Mutating a minibinder against a GntR-type protein

Target, an HTH gntR-type domain-containing protein from Pseudonocardiaceae: MAPRGTYRTIADELRRLIERGELSPGEMVPSELALSEQHQVARGTVRSALALLVDEGLIEVVAGQGRRVVGAASPVPTTAYERIAGDLLRRIEAGEFGPDDVLPSEATLMADHAVSRNTVRRAYQRLVDIGAVVVRQGAGAYTSPR

Starting binder, 77 residues: SDDDFEFFLRKIEEAAREEGLGHLLEDEEFRRYLRFFTRQMVARHAPLIPILRENAERYKRHWLRQAVRRFRRRKAQ

Predicted structure:
Amino acid sequence: MAPRGTYRTIADELRRLIERGELSPGEMVPSELALSEQHQVARGTVRSALALLVDEGLIEVVAGQGRRVVGAASPVPTTAYERIAGDLLRRIEAGEFGPDDVLPSEATLMADHAVSRNTVRRAYQRLVDIGAVVVRQGAGAYTSPR
Amino acid sequence: SDDDFEFFLRKIEEAAREEGLGHLLEDEEFRRYLRFFTRQMVARHAPLIPILRENAERYKRHWLRQAVRRFRRRKAQ
Repeated sequence: MAPRGTYRTIADELRRLIERGELSPGEMVPSELALSEQHQVARGTVRSALALLVDEGLIEVVAGQGRRVVGAASPVPTTAYERIAGDLLRRIEAGEFGPDDVLPSEATLMADHAVSRNTVRRAYQRLVDIGAVVVRQGAGAYTSPR
Repeated sequence: SDDDFEFFLRKIEEAAREEGLGHLLEDEEFRRYLRFFTRQMVARHAPLIPILRENAERYKRHWLRQAVRRFRRRKAQ
């Protein structure tokens, strides 16, 4: 584990920049290398700081590019998993699923939407994060109780 | 939008009072964090905001719990 104070210090500085708007929604966070050089720490320490901010929902990983500040400043088209999550959320709110009804399986949604399993998993992860869905281990996904 | 932000902030504050956590709304540090949390939530879930607005009563306590949990984690670190 990286020293507690070092990665926390880096995370705190980046958090303040985001909170003050100096790093704007959609903006790329400085690279691991740049942050490592700036703070004179190992890249593993920087990765720990960035992971903390990802866990907090402040930045997100962009495959092959780094991390960016989460936000609506970017006019990014709605992704496939967001469309699936939206469709399911509408059906849940319309009362299509009772409290004991299992929600559609990953296989069913893959077939219905012609998407990968990862895309369906991301859709369900979004619904869990929102609070609309709970996963009962070994039994599947269900609507969240009131 | 600014209207979405104000709407969700009020809903989470409402949930805080209902859950007996109204004292946190008097804490300047928590209030600052809650505004930040709400902006990030609106940005994160942008395509779903219309549905979430329509059903905010169902979800406001969940959002409150997320905010409180993350706030406390920040202070403990």

The site was mostly helical, with the target's nonpolar L89 and I130 among its charged E82, R90, E93, R126 and D129, and a loop at G131 and A132. The binder met it with its third helix. All structures and outcomes here were model predictions, not measurements. Each mutant was compared with the baseline, the best binder so far.

The first mutant carried L48H, I51W and H62W. L48 had grazed target A85 and I130, I51 had rested on target L89 and R90, and H62 had hydrogen-bonded to the target D129 backbone. The predicted effect on binding was strongly detrimental. No reliable pose emerged, perhaps because the larger rings crowded the interface.

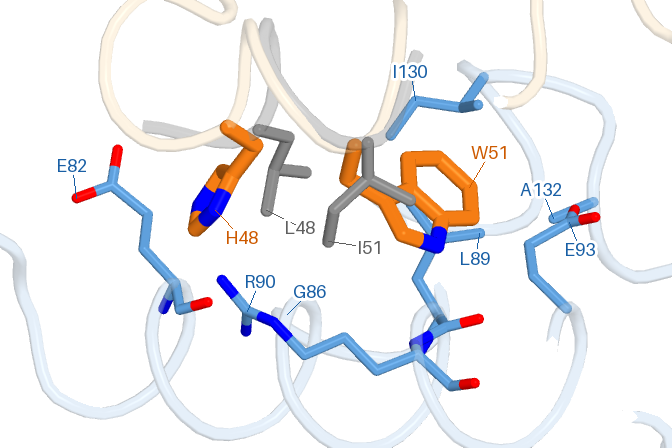
I51W and L48H overlaid on the baseline pose near target L89 and I130, with old side chains gray, new ones orange and target residues blue. Here and below, any dashes link polar atoms that lie close in one sampled model; the discussion ignores those that don't recur across predictions.

L48F and I51K revisited two of those positions, alongside E57R, where glutamate had hydrogen-bonded to the target R146 backbone. The mutations were predicted to make the binder hold the target no differently. F48 settled against target A85, L89 and I130, K51 lay along target L89 and E93, and R57 made no lasting contact. Lysine's long carbon chain may have partly replaced isoleucine.

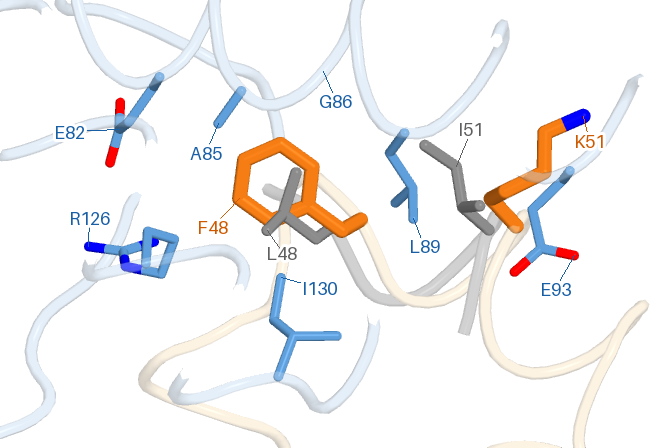
L48F and I51K with target A85, L89, E93 and I130.

Next came F36N, A43H and R74I. F36 had leaned on target I18 and E19, A43 had brushed target V70 and G71, and R74 had formed a salt bridge with target E19. Relative to the baseline, the set was predicted to be neutral for binding. The pose shifted and all three positions lost touch, suggesting that these outlying contacts were dispensable.

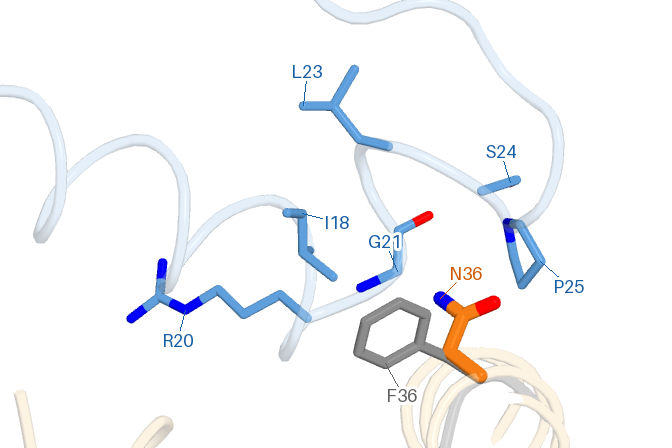
F36N near target I18 and L23, with the old binder overlaid on the new pose.

F36L, E57M and R58Y altered the contacts with target I18, E19 and R146, and R58's salt bridge with target E93. Afterward, the binder was expected to bind as before. L36 found target L58, M57 lost contact, and Y58 lay against target R146 and hydrogen-bonded to the target G131 backbone, possibly making up for the bridge.

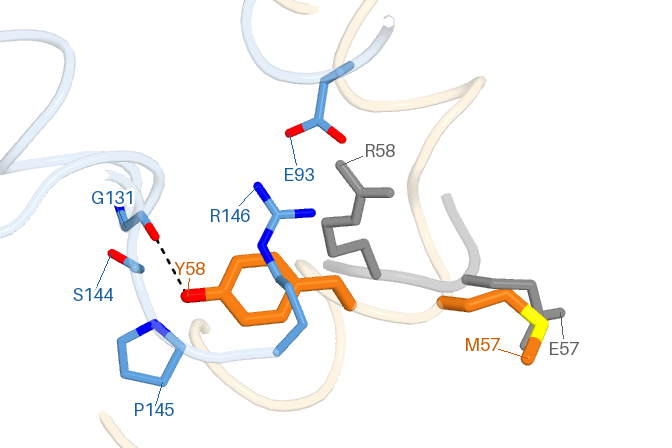
R58Y and E57M with target E93, G131 and R146.

Q40R and Q66R replaced one glutamine that had skimmed target L58 and V70 and another that had hydrogen-bonded to target D129. The computed effect on binding was detrimental. R40 found no partner. R66 formed a salt bridge with target D129, but H45 and R70 lost their bonds to it, so the new arginine may have displaced existing partners.

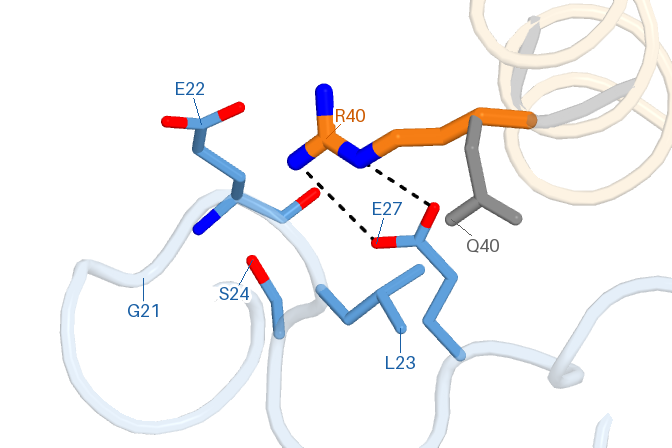
Q40R near target E22 and E27, with the old binder overlaid on the new pose.

A46R, I51D and H62F changed a free alanine, the isoleucine on target L89 and R90, and the histidine beside target D129 to G131. They were predicted to make the binder bind worse. R46 hydrogen-bonded to the target V76 backbone, D51 paired with target R90, and F62 kept nonpolar contact only. The pose moved and H45, Q66 and R70 lost bonds to target D129, which may have outweighed the gains.

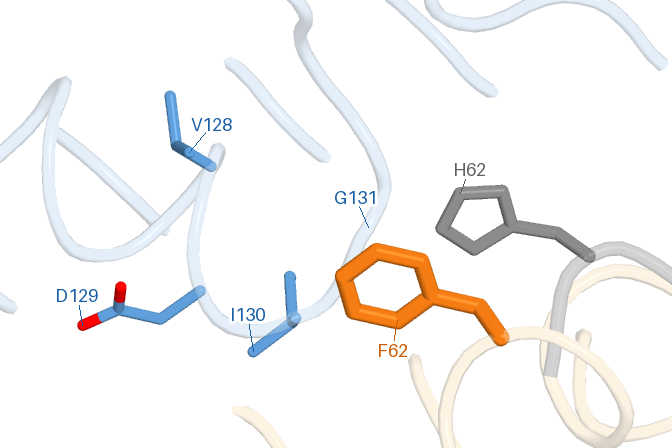
H62F with target D129, I130 and G131.

In R44E, K60R and H62I, R44 had made a backbone hydrogen bond with target R126, K60 had been free, and H62 had bonded to the target D129 backbone. The set was predicted to be beneficial for binding and became the baseline. E44 kept the backbone bond, R60 stayed free, and I62 touched target G131. L48 and L52 gained contact with target I130 and L89, respectively. Better nonpolar packing, or removing a positive charge near target R126, may have helped, even though H45 and Q66 lost hydrogen bonds to target D129.

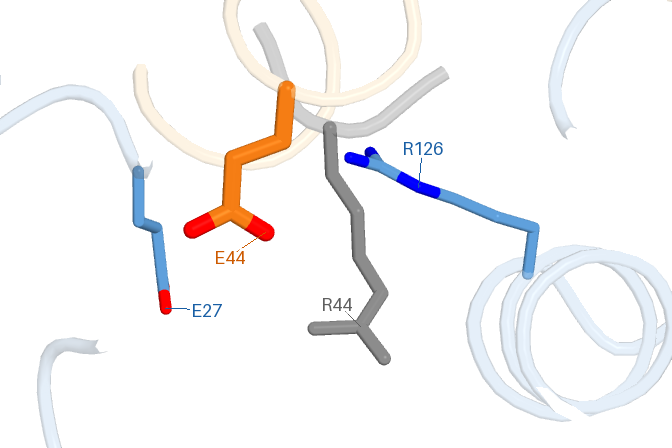
R44E near target R126 and E27, with the old binder overlaid on the new pose.

R58H, R61W and W63F replaced the arginine paired with target E93, a free arginine, and the tryptophan hydrogen-bonded to the target I130 backbone. After these, the binder was expected to bind much more loosely. H58 bonded to target R146 instead, W61 stayed free, and F63 touched target I130 but had no ring NH to donate. The pose shifted and L52 left target L89 and I130, plausibly because the polar anchors had gone.

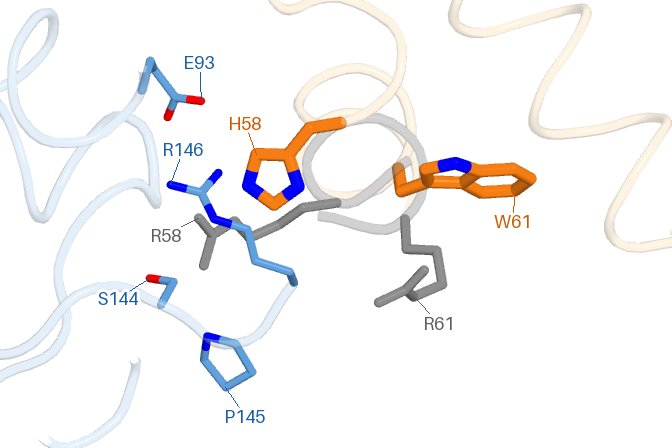
R58H and R61W with target E93 and R146.

I51L and Y59E changed the isoleucine on target L89 and R90 and the tyrosine that had hydrogen-bonded to target E93 and touched target A132. The predicted effect on binding was strongly detrimental, with no dependable pose. An acid facing target E93 was the likelier cause, although I51L was not tested alone.

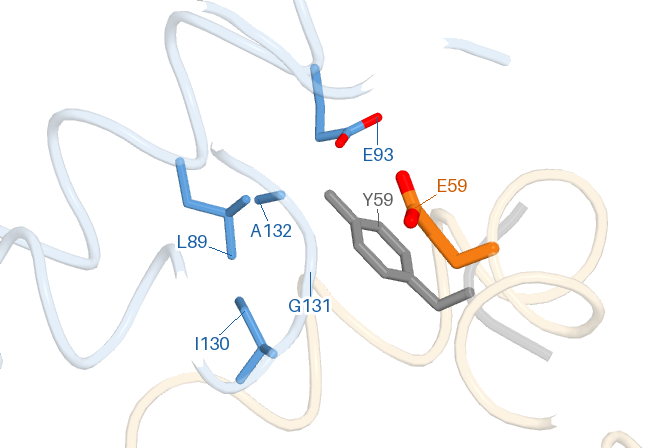
Y59E overlaid on the baseline pose near target E93 and A132.

L52I and R58Q altered the leucine against target L89 and I130 and the arginine paired with target E93. They were predicted to make the binder bind far worse, and no convincing complex formed. Isoleucine's earlier branching may have spoiled the fit, and glutamine offered neither arginine's charge nor the broad ring of the tolerated tyrosine.

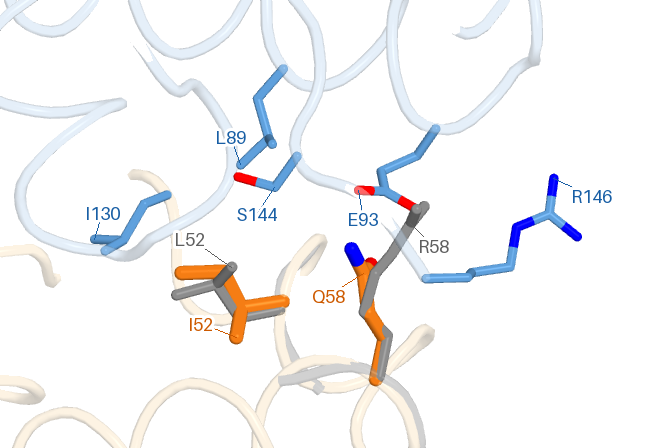
R58Q and L52I overlaid on the baseline pose near target L89, E93 and I130.

For Q40Y and M41V, Q40 had been free and M41 had rested on target I130. The pair was predicted to be detrimental to binding. Y40 reached target V70, but V41 lost contact, and in the shifted pose L48 and L52 also left target I130. Valine was probably too short to help cover it.

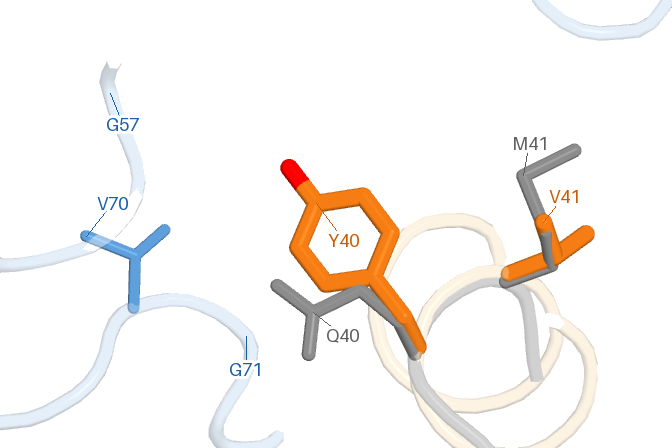
Q40Y and M41V near target V70 and G71, with the old binder overlaid on the new pose.

Y33E and Q40R changed two residues without lasting target contacts. Afterward, the binder was predicted to bind more tightly, and both were kept. Neither new side chain engaged the target, though the pose shifted and R58 gained a hydrogen bond to the target S144 backbone. The contacts did not explain the gain well. Q40R had earlier appeared in a poorer mutant, so its companions or background seemed to matter.

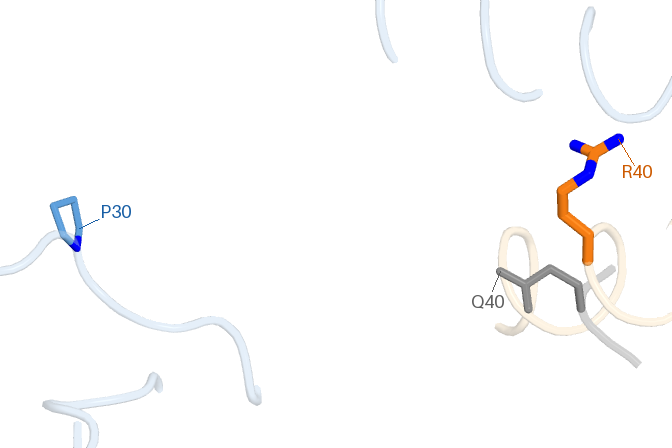
Q40R with target P30.

F37E and P47S replaced a free phenylalanine and a proline lying against target E82. The computed effect on binding was favorable, and this became the baseline. E37 stayed free, while S47 touched target P77 and E82. R40 now formed a salt bridge with target D129, and M41 touched that residue too, although E44 came close to its like charge. Removing proline may have relaxed the helix, but neither mutation was isolated.

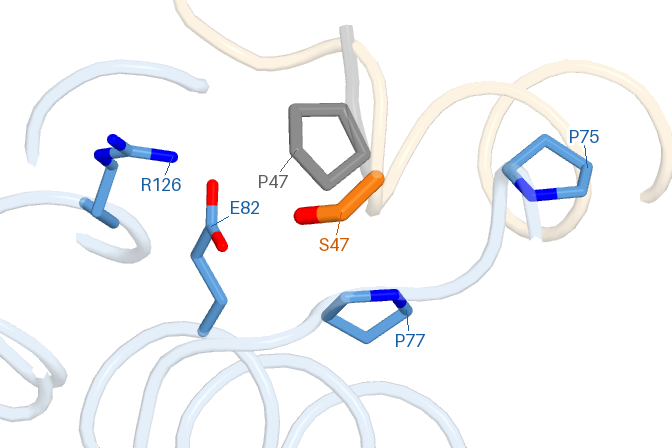
P47S with target P77, E82 and R126.

E44P, H45F and I51Q altered the backbone bond to target R126, the histidine that touched target R126 and I130 and was again hydrogen-bonded to target D129, and the isoleucine on target G86, L89 and R90. They were predicted to make the binder bind far worse. No pose was trustworthy. Proline could have distorted the helix, and phenylalanine could not supply histidine's hydrogen bond.

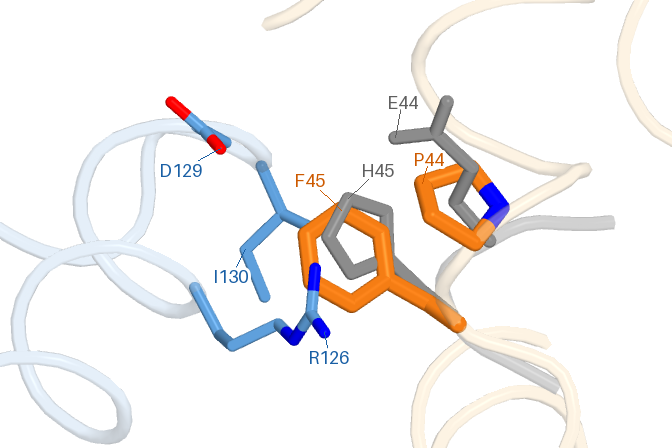
H45F and E44P with target R126, D129 and I130.

R40F and S47Q changed the arginine paired with target D129 and the serine against target P77 and E82. The pair was predicted to be very detrimental to binding. F40 made no contact, Q47 kept only target E82, and M41's contact and H45's hydrogen bond with target D129 vanished. The arginine may have been holding this cluster together.

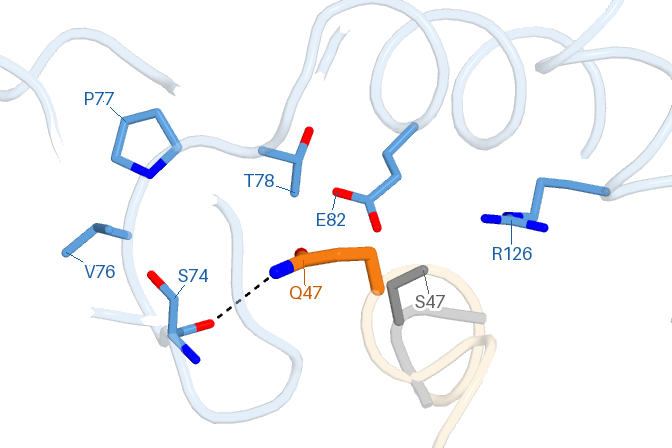
S47Q with target P77 and E82.

R40H, M41Y and E44G altered the salt bridge to target D129, the packing against target D129 and I130, and the backbone bond to target R126. After these, the binder was expected to bind much more loosely. G44 kept the backbone bond and Y41 touched target I130, but H40 was unpaired and H45 left target D129. The lost bridge was again a plausible cause, as was glycine's tendency to weaken helices.

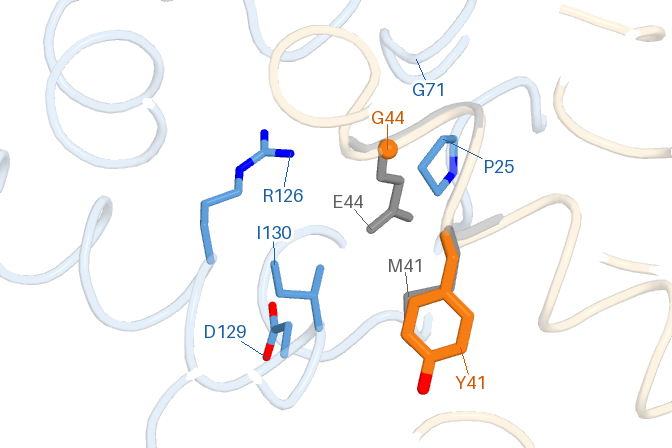
M41Y and E44G near target R126, D129 and I130, with the old binder overlaid on the new pose.

H45N and I62T replaced the histidine against target R126, D129 and I130 and the isoleucine on target G131. The predicted effect on binding was strongly detrimental. Both new residues only grazed the target, the pose shifted, and R40 and M41 lost their contacts. The smaller, polar side chains probably left this surface poorly filled.

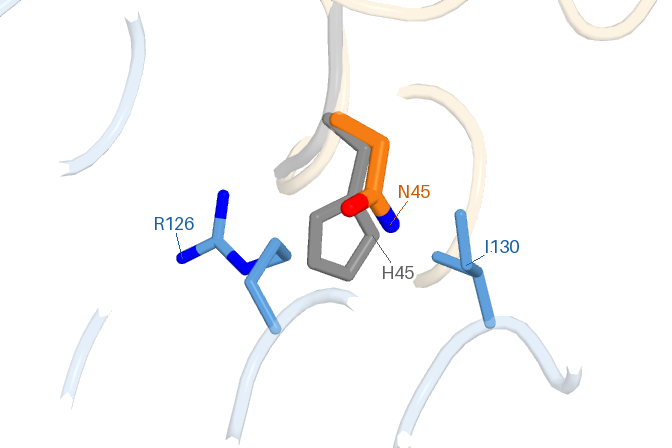
H45N near target R126 and I130, with the old binder overlaid on the new pose.

The best design carried Y33E, F37E, Q40R, R44E, P47S, K60R and H62I. It had a confidently modelled interface and was predicted to bind far better than the start.

Final binder: SDDDFEFFLRKIEEAAREEGLGHLLEDEEFRRELRFETRRMVAEHASLIPILRENAERYRRIWLRQAVRRFRRRKAQ

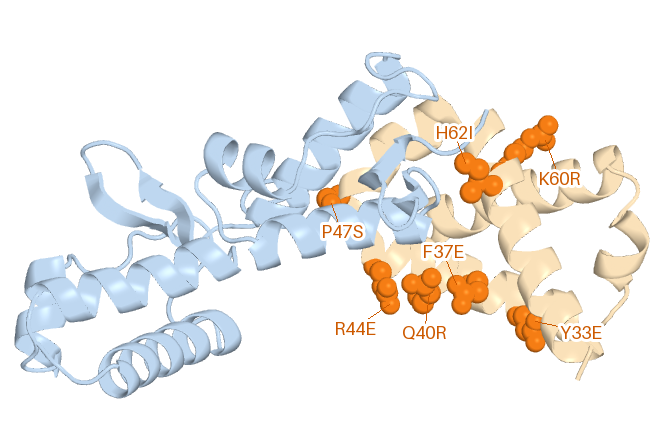
The whole final complex, with the target pale blue, the binder pale orange and side chains that differ from the start as orange spheres.

Because mutations came in groups, preferences at single positions remained inferences. The predictions favored nonpolar cover for target L89 and I130, supplied by binder M41, L48, I51 and L52, with I62 against target G131. Phenylalanine at 48 and lysine at 51 were tolerated together. Around this core, they favored positive charges and hydrogen-bond donors facing the target's acids: binder R40 and H45 at target D129, and binder R58 and Y59 at target E93. Binder W63 donated a hydrogen bond to the target I130 backbone, a small serine suited position 47, and glutamate suited position 44 beside target R126.

The predictions argued against shortening binder residues 41 or 45, removing R40 once it was paired, and placing an acid at 59, tryptophans at 51 and 62, or proline or glycine at 44. Outlying contacts with target I18 and E19 appeared dispensable, and a new salt bridge was no guarantee of a predicted gain when neighboring bonds were lost.